Scientist: The target is a ribosomal protein eL8/eL30/eS12/Gadd45 domain-containing protein from Bacillota.

Target sequence: MSKRDKVLSLIGLAMKAGKCVSGETMTESETKSGKAKFVIVAGDASENTKKKFGDMCKFYKVPFCFYGDKDTLGHAMGKEFRASLAILDEGFADGIQRELKNREDIA

Starting minibinder: EPPLPPLLDPDKDQWFAGEDYDDPEYQRYLAEIKDFLRRTGIFSPAEMAQLDAYLARQRERDEARKAAEAGQ

Predicted structure:
Amino acid sequence: MSKRDKVLSLIGLAMKAGKCVSGETMTESETKSGKAKFVIVAGDASENTKKKFGDMCKFYKVPFCFYGDKDTLGHAMGKEFRASLAILDEGFADGIQRELKNREDIA
Amino acid sequence: EPPLPPLLDPDKDQWFAGEDYDDPEYQRYLAEIKDFLRRTGIFSPAEMAQLDAYLARQRERDEARKAAEAGQ
């Protein structure tokens, strides 16, 4: 398990700064309202959950990804299990997306 | 509009806790996070000061843990 994950650190800081919501209901609500700037869904979420958020984010034009797992995401935010979260601040969203994009560039 | 909680509470929060604060890789990791927050302006100067105070507290806890282990 990676101990020094910048993505998880930024998620946790966004939560502490009041710029992140978590859980299916809040993530869905903020995505539909336009306040969500980036959505993260746990990689071990159910296929139904992944499809729901994927289709919803595509419809509402919100960038999203599948990352981590429910335990890891929950822990990063000081919570238990969390299958989904929404970043509400463009600065945090851009920083997290940049870090994830760097990891997709395998060299 | 809910009030913002204290940014980080060393008595309740575990962010950045339990790490080796003498590890130069960890110090570089923390510096990168702080540089990001400063450059983007996401954290106000007051929030950056709270983060710095929290990290200083966590470093003190790391020093105390190491001293206790060395005394065994």

Colleague: All the structures and binding outcomes here are computed predictions, not measurements.

Scientist: How does a binder mutant with D13N and F16S fare?

Colleague: It ranks worse, so the start remains the working design. In the binder's loop, Asp13 forms a salt bridge with target Lys16, and Phe16 rests against target Ser9. Asparagine removes the charge and serine removes the ring. Either loss could matter, but the mutant has no reliable placement on the target, so its contacts are unknown.

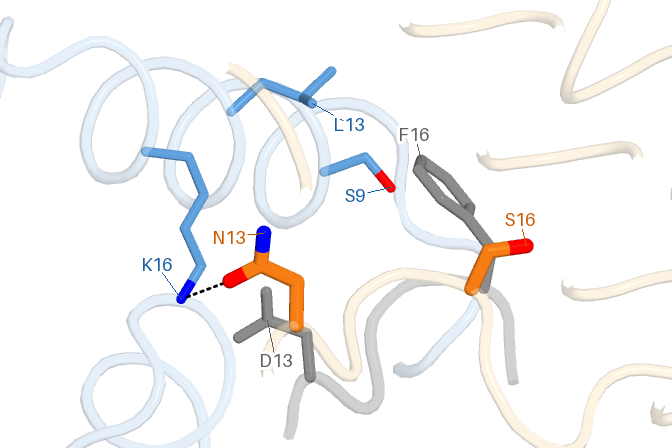
Binder mutations D13N and F16S near target Ser9, Leu13 and Lys16, with old side chains gray, new ones orange and target residues blue. The close-ups each come from a single predicted structure, whose polar contacts are dashed; the text follows the consensus of the predictions, so the two can differ.

Scientist: What about I33F with I42A?

Colleague: That pair comes out behind in the prediction. Binder Ile33, in the first helix, only grazes target Ser9 and Leu13, while the binder's loop residue Ile42 lies against target Gly91 and Phe92. Alanine would cover less of that patch and phenylalanine might crowd its surroundings, though the modeled arrangement is too uncertain to tell.

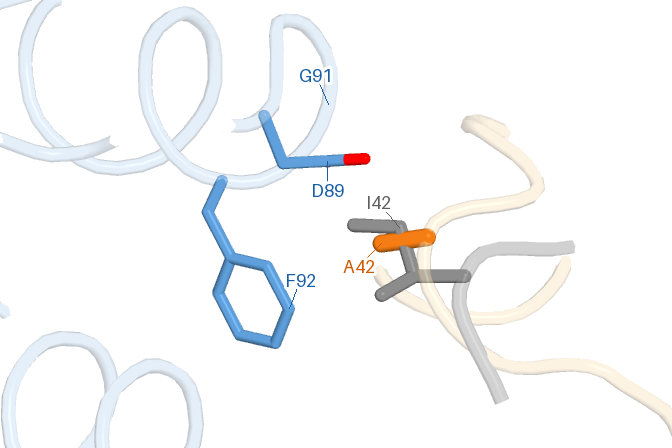
Binder mutation I42A beside target Asp89, Gly91 and Phe92.

Scientist: And D23L, Y29P and F36Y together?

Colleague: The predicted effect is negative. Binder Asp23 pairs with target Arg4, and binder Phe36 touches target Leu10 and Gly95. Binder Tyr29 lies along target Arg4, Asp5 and Lys6, hydrogen-bonding to Ser9 and the Asp5 backbone. Proline cannot make those bonds and may distort the first helix, but with three mutations and no dependable complex, it is only one suspect.

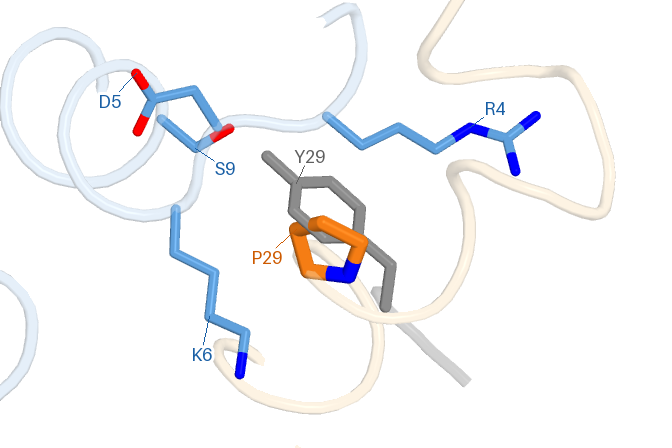
Binder mutation Y29P, overlaid on the working design's pose, with target Arg4, Asp5, Lys6 and Ser9.

Scientist: What happens with W15V and Y29E?

Colleague: This mutant is less likely to bind, by the model. The binder's loop residue Trp15 spans target Gly12, Lys16, Ala76, Met77 and Gly78, and hydrogen-bonds to the Ala76 backbone. Valine is far smaller, while glutamate removes the ring and hydroxyl of binder Tyr29. The new contacts are unresolved, and the two effects cannot be separated.

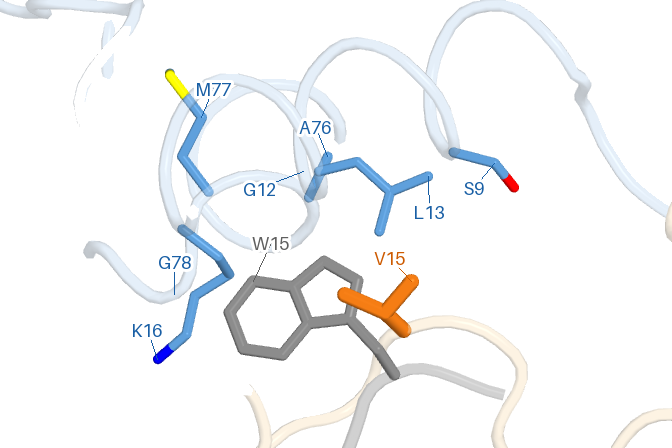
Binder mutation W15V among target Ser9, Gly12, Leu13, Lys16, Ala76, Met77 and Gly78.

Scientist: Suppose the mutations are Y29H and F43D.

Colleague: They are predicted to be damaging, and the binder's position becomes uncertain. Its loop residue Phe43 sits against target Leu13 and Phe92, a hydrophobic surface where burying aspartate's charge would probably be costly. Histidine keeps a ring at binder position 29, but may be too short to reach tyrosine's hydrogen-bond partners.

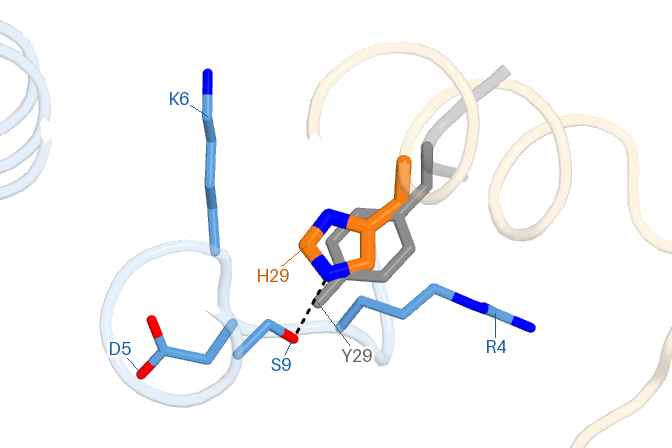
Binder mutation Y29H beside target Arg4, Asp5, Lys6 and Ser9.

Scientist: How do D13L and F43Y do?

Colleague: They rank worse than the working design. Leucine cannot keep binder Asp13's salt bridge to target Lys16. Tyrosine preserves the ring that faces target Leu13 and Phe92 and adds a hydroxyl. The lost charge is a plausible cause, although there is no trustworthy structure to support that reading.

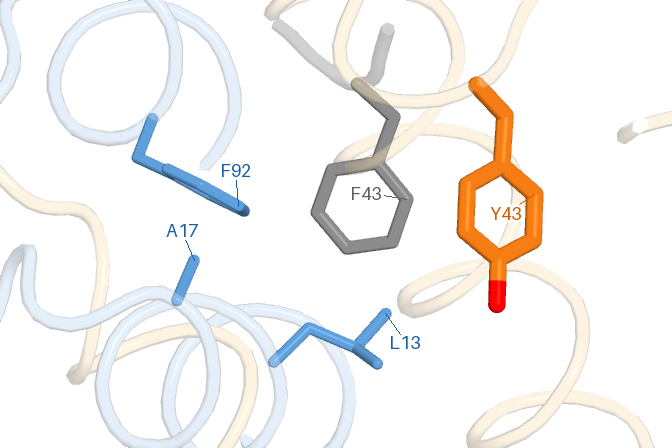
Binder mutation F43Y, laid onto the working design's pose, with target Leu13, Ala17 and Phe92.

Scientist: What does F16Y with E25D give?

Colleague: A negative predicted effect. Binder Phe16 contacts target Ser9, and binder Glu25, in the first helix, just brushes target Arg4. Both mutations are conservative, adding a hydroxyl and shortening an acid, yet the mutant finds no clear binding position. The contacts don't explain this result.

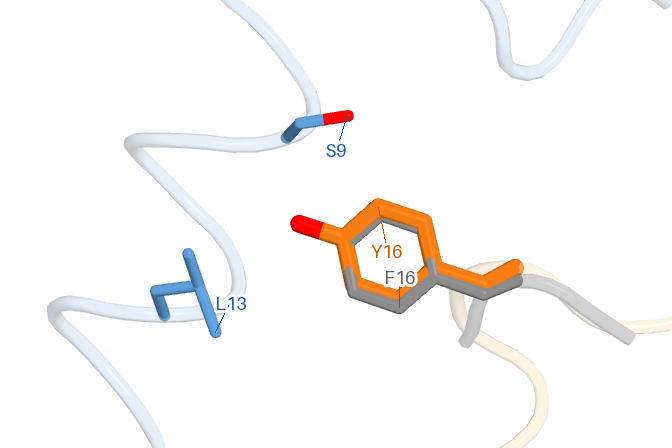
Binder mutation F16Y near target Ser9 and Leu13.

Scientist: And the combination of P6W, L7Q and I33Q?

Colleague: It falls behind in the prediction, with its interface undetermined. In the binder's opening loop, Pro6 has no consistent target contact, while Leu7 leans on target Lys16. The glutamines put polar groups in place of hydrophobic Leu7 and Ile33, which might weaken packing against the target or within the binder.

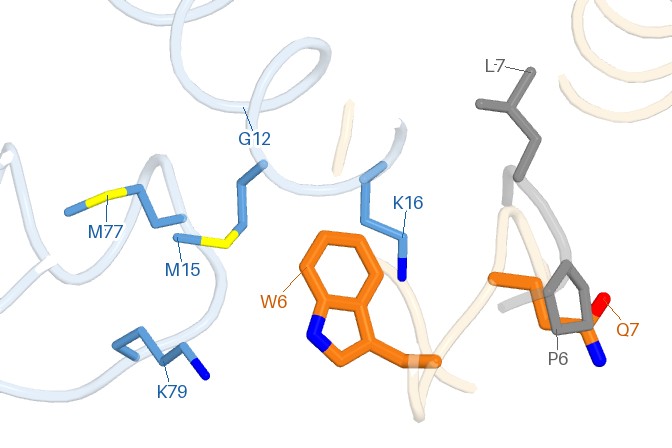
Binder mutations P6W and L7Q, overlaid on the working design's pose, with target Gly12, Met15, Lys16, Met77 and Lys79.

Scientist: What if P6W is paired with L37Y?

Colleague: That mutant ranks worse too. Binder Leu37 reaches from the first helix to target Phe92, and tyrosine may be too bulky or polar there. The new geometry is unreliable, however, and P6W appears in both of these mutants, so it may contribute.

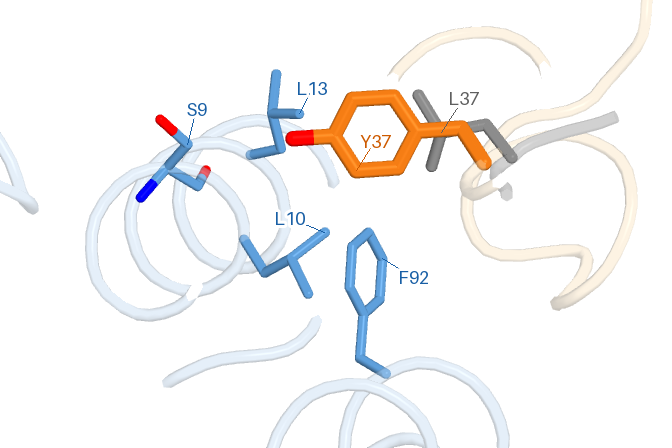
Binder mutation L37Y, placed on the working design's pose, with target Ser9, Leu10, Leu13 and Phe92.

Scientist: How about L37K and F43L?

Colleague: By the model, binding becomes less likely. Binder Leu37 and Phe43 both meet target Phe92, and Phe43 also covers target Leu13. Lysine brings a charge to this oily patch, and leucine offers less surface than phenylalanine. Poorer hydrophobic packing is a reasonable inference, though no convincing complex emerges.

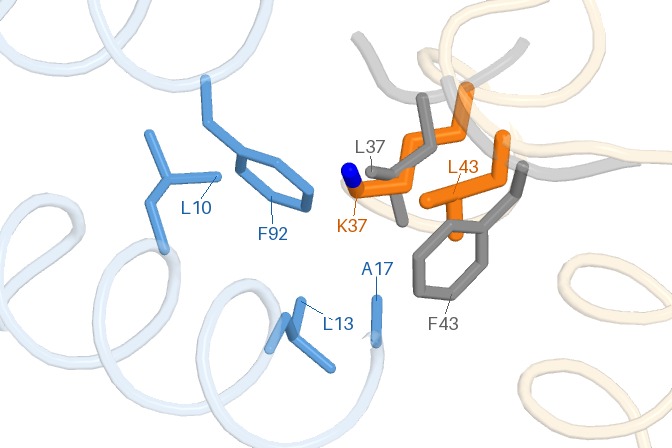
Binder mutations F43L and L37K, overlaid on the working design's pose, with target Leu10, Leu13, Ala17 and Phe92.

Scientist: What is predicted for E19Q with I42N?

Colleague: A damaging effect. The binder's loop residue Glu19 forms a salt bridge with target Arg4, which neutral glutamine cannot retain. Asparagine puts a polar amide where binder Ile42 meets target Gly91 and Phe92. Both seem poorer chemical matches, but where they would sit is unclear.

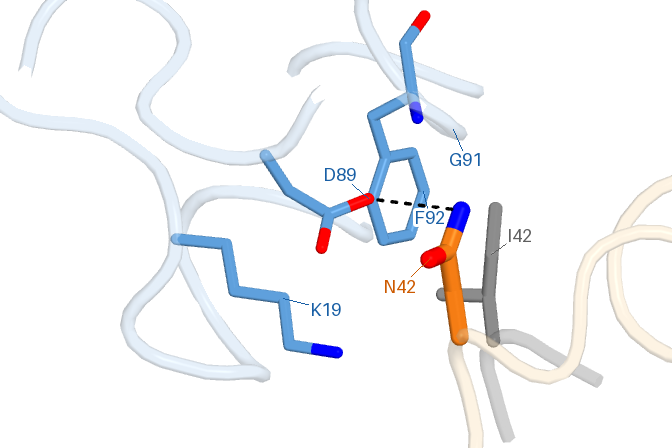
Binder mutation I42N beside target Lys19, Asp89, Gly91 and Phe92.

Scientist: And D13H, E25P and E32R?

Colleague: The trio comes out behind, without a well-defined predicted complex. Binder Asp13 and Glu32 pair with target Lys16 and Lys6, respectively. Histidine removes one negative charge and arginine reverses the other, while proline at binder position 25 might disturb the first helix. Any of these could be responsible.

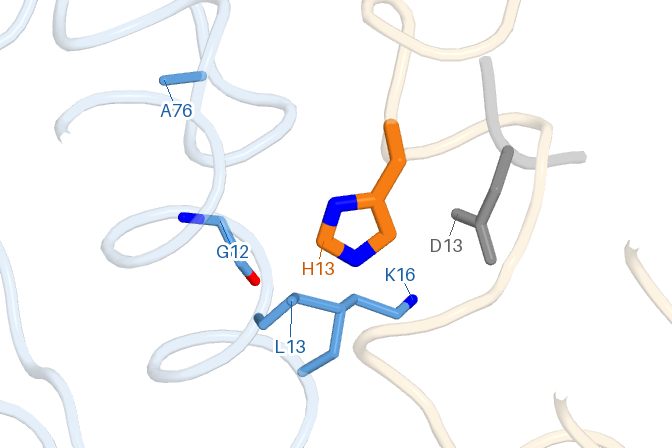
Binder mutation D13H, laid onto the working design's pose, with target Gly12, Leu13, Lys16 and Ala76.

Scientist: Where does Y26Q with I42L rank?

Colleague: Below the working design. Binder Tyr26, in the first helix, lies against target Arg4, and glutamine gives up its broad aromatic face. Leucine keeps binder position 42 hydrophobic but branches differently, which might alter the fit at target Gly91 and Phe92. The mutant's placement is too doubtful to decide between these explanations.

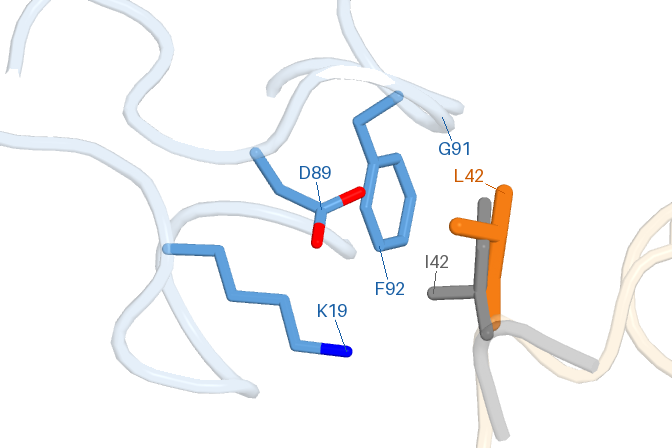
Binder mutation I42L near target Lys19, Asp89, Gly91 and Phe92.

Scientist: What about F16Y alongside E19R?

Colleague: The predicted effect is negative. Arginine replaces binder Glu19's salt bridge to target Arg4 with a like charge, so repulsion is plausible, though the new contacts cannot be read. F16Y, next to target Ser9, is also in an earlier mutant that ranks worse and may share the blame.

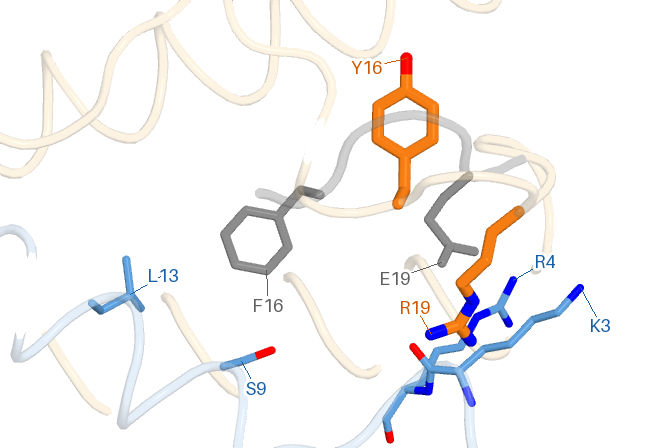
Binder mutations E19R and F16Y, overlaid on the working design's pose, with target Lys3, Arg4, Ser9 and Leu13.

Scientist: How do L8F and W15L fare?

Colleague: They rank far better, and this mutant becomes the working design. Binder Leu8 touches only target Lys16, whereas Phe8 reaches target Leu13 as well. In the same loop, Leu15 keeps target Gly12 and gains Leu13, giving up tryptophan's contacts with Lys16, Ala76, Met77 and Gly78, including the hydrogen bond. Elsewhere, binder Tyr29 gains a hydrogen bond to the target Lys6 backbone, and binder Leu7 leaves target Lys16.

Both new side chains converge on target Leu13, which suggests that covering this hydrophobic residue is worth more than tryptophan's wider reach. Neither mutation appears alone, so the credit belongs to the pair.

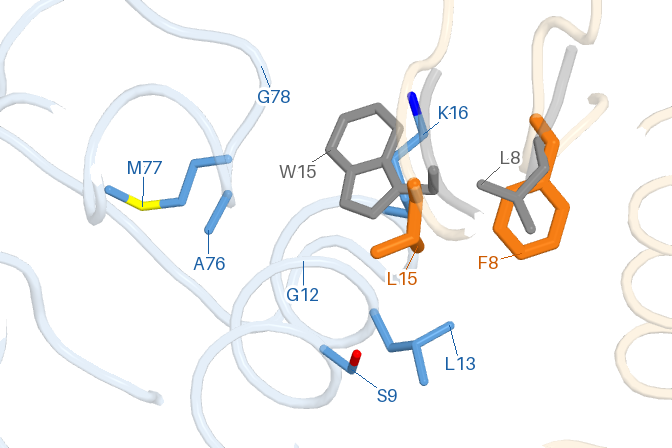
Binder mutations W15L and L8F among target Ser9, Gly12, Leu13, Lys16, Ala76, Met77 and Gly78.

Scientist: On that background, what do E32D and F36W do?

Colleague: They are predicted to be advantageous, and both carry forward. In the working design, binder Glu32 no longer holds a steady target contact, but the shorter Asp32 forms a salt bridge with target Lys6. One helical turn along, Trp36 keeps phenylalanine's contacts with target Leu10 and Gly95 and adds Gly91 and Phe92. The gain could come from the charge pair, the broader packing or both.

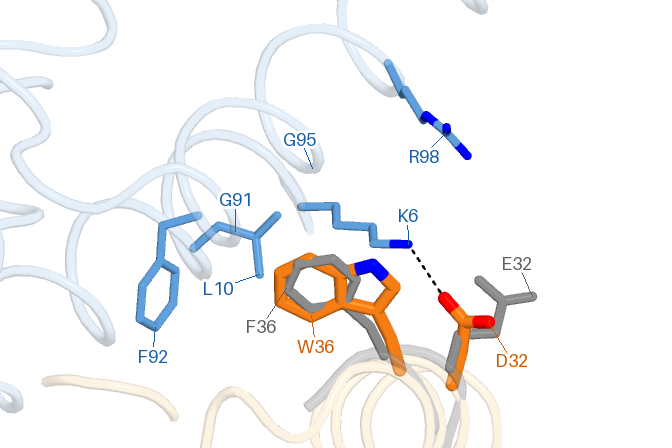
Binder mutations F36W and E32D with target Lys6, Leu10, Gly91, Phe92, Gly95 and Arg98.

Scientist: And W36F, I42V and F43Y together?

Colleague: This mutant comes out ahead in the prediction and becomes the working design. Back as phenylalanine, binder position 36 loses target Gly91 but retains Leu10, Phe92 and Gly95. Binder Val42 covers target Gly91 and Phe92 as isoleucine does, and its backbone now hydrogen-bonds to target Lys19. Binder Tyr43 keeps target Leu13 and Phe92, adds Ala17 and hydrogen-bonds to the Leu13 backbone. Binder Leu37 and Leu51, the latter in the second helix, also come to rest on target Leu13.

The benefit may lie in adding hydrogen bonds while preserving hydrophobic packing, though no single mutation can claim it. F43Y ranks worse when paired with D13L on the starting design, so a losing combination need not rule out each of its members.

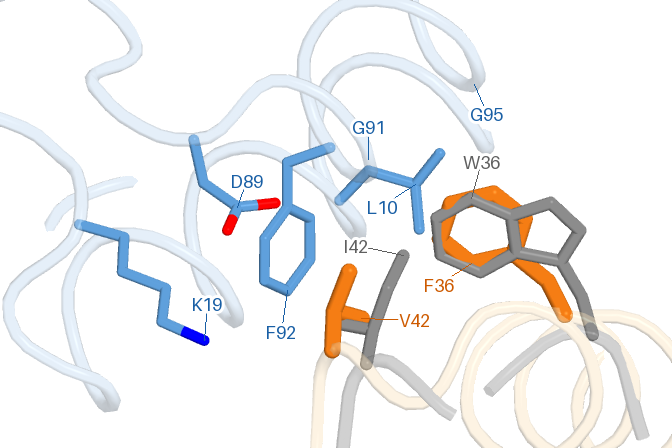
Binder mutations W36F and I42V with target Leu10, Lys19, Asp89, Gly91, Phe92 and Gly95.

Scientist: Which design ranks best overall?

Colleague: That one, carrying L8F, W15L, E32D, I42V and F43Y. It ranks far better than the start, and its interface is predicted with confidence.

Final sequence: EPPLPPLFDPDKDQLFAGEDYDDPEYQRYLADIKDFLRRTGVYSPAEMAQLDAYLARQRERDEARKAAEAGQ

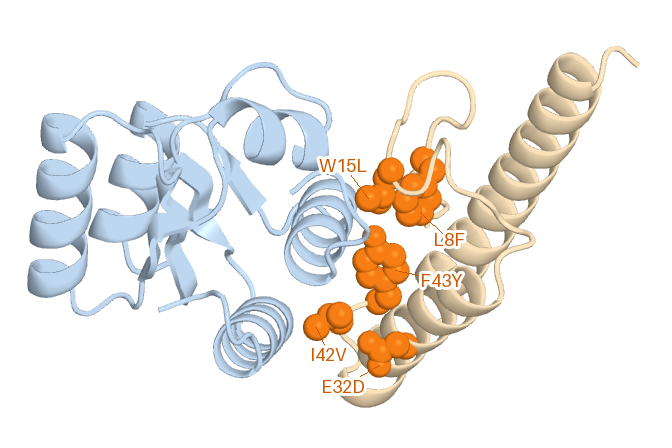
The whole final complex, with the target pale blue, the binder pale orange and side chains that differ from the start as orange spheres.

Scientist: So what does this target want from a binder?

Colleague: The predictions favor hydrophobic cover over target Leu13 and Phe92. Binder Phe8, Leu15, Phe16 and Leu51 gather on the former, Phe36 and Val42 on the latter, and Leu37 and Tyr43 touch both. Position 36 accommodates phenylalanine or tryptophan, and tyrosine at 43 combines packing with a hydrogen bond.

They also favor acids facing the target's positive charges: binder Asp13 at target Lys16, binder Glu19 and Asp23 at target Arg4, and binder Asp32 at target Lys6. Binder Tyr26 and Tyr29 supply aromatic surface at target Arg4, with Tyr29 adding hydrogen bonds nearby.

Mutants that remove or reverse those acids, replace Tyr29, put proline in the first helix, or bring a charge or amide to binder positions 37, 42 or 43 all rank worse. These are the changes the predictions suggest avoiding, bearing in mind that each appears only in combination with others.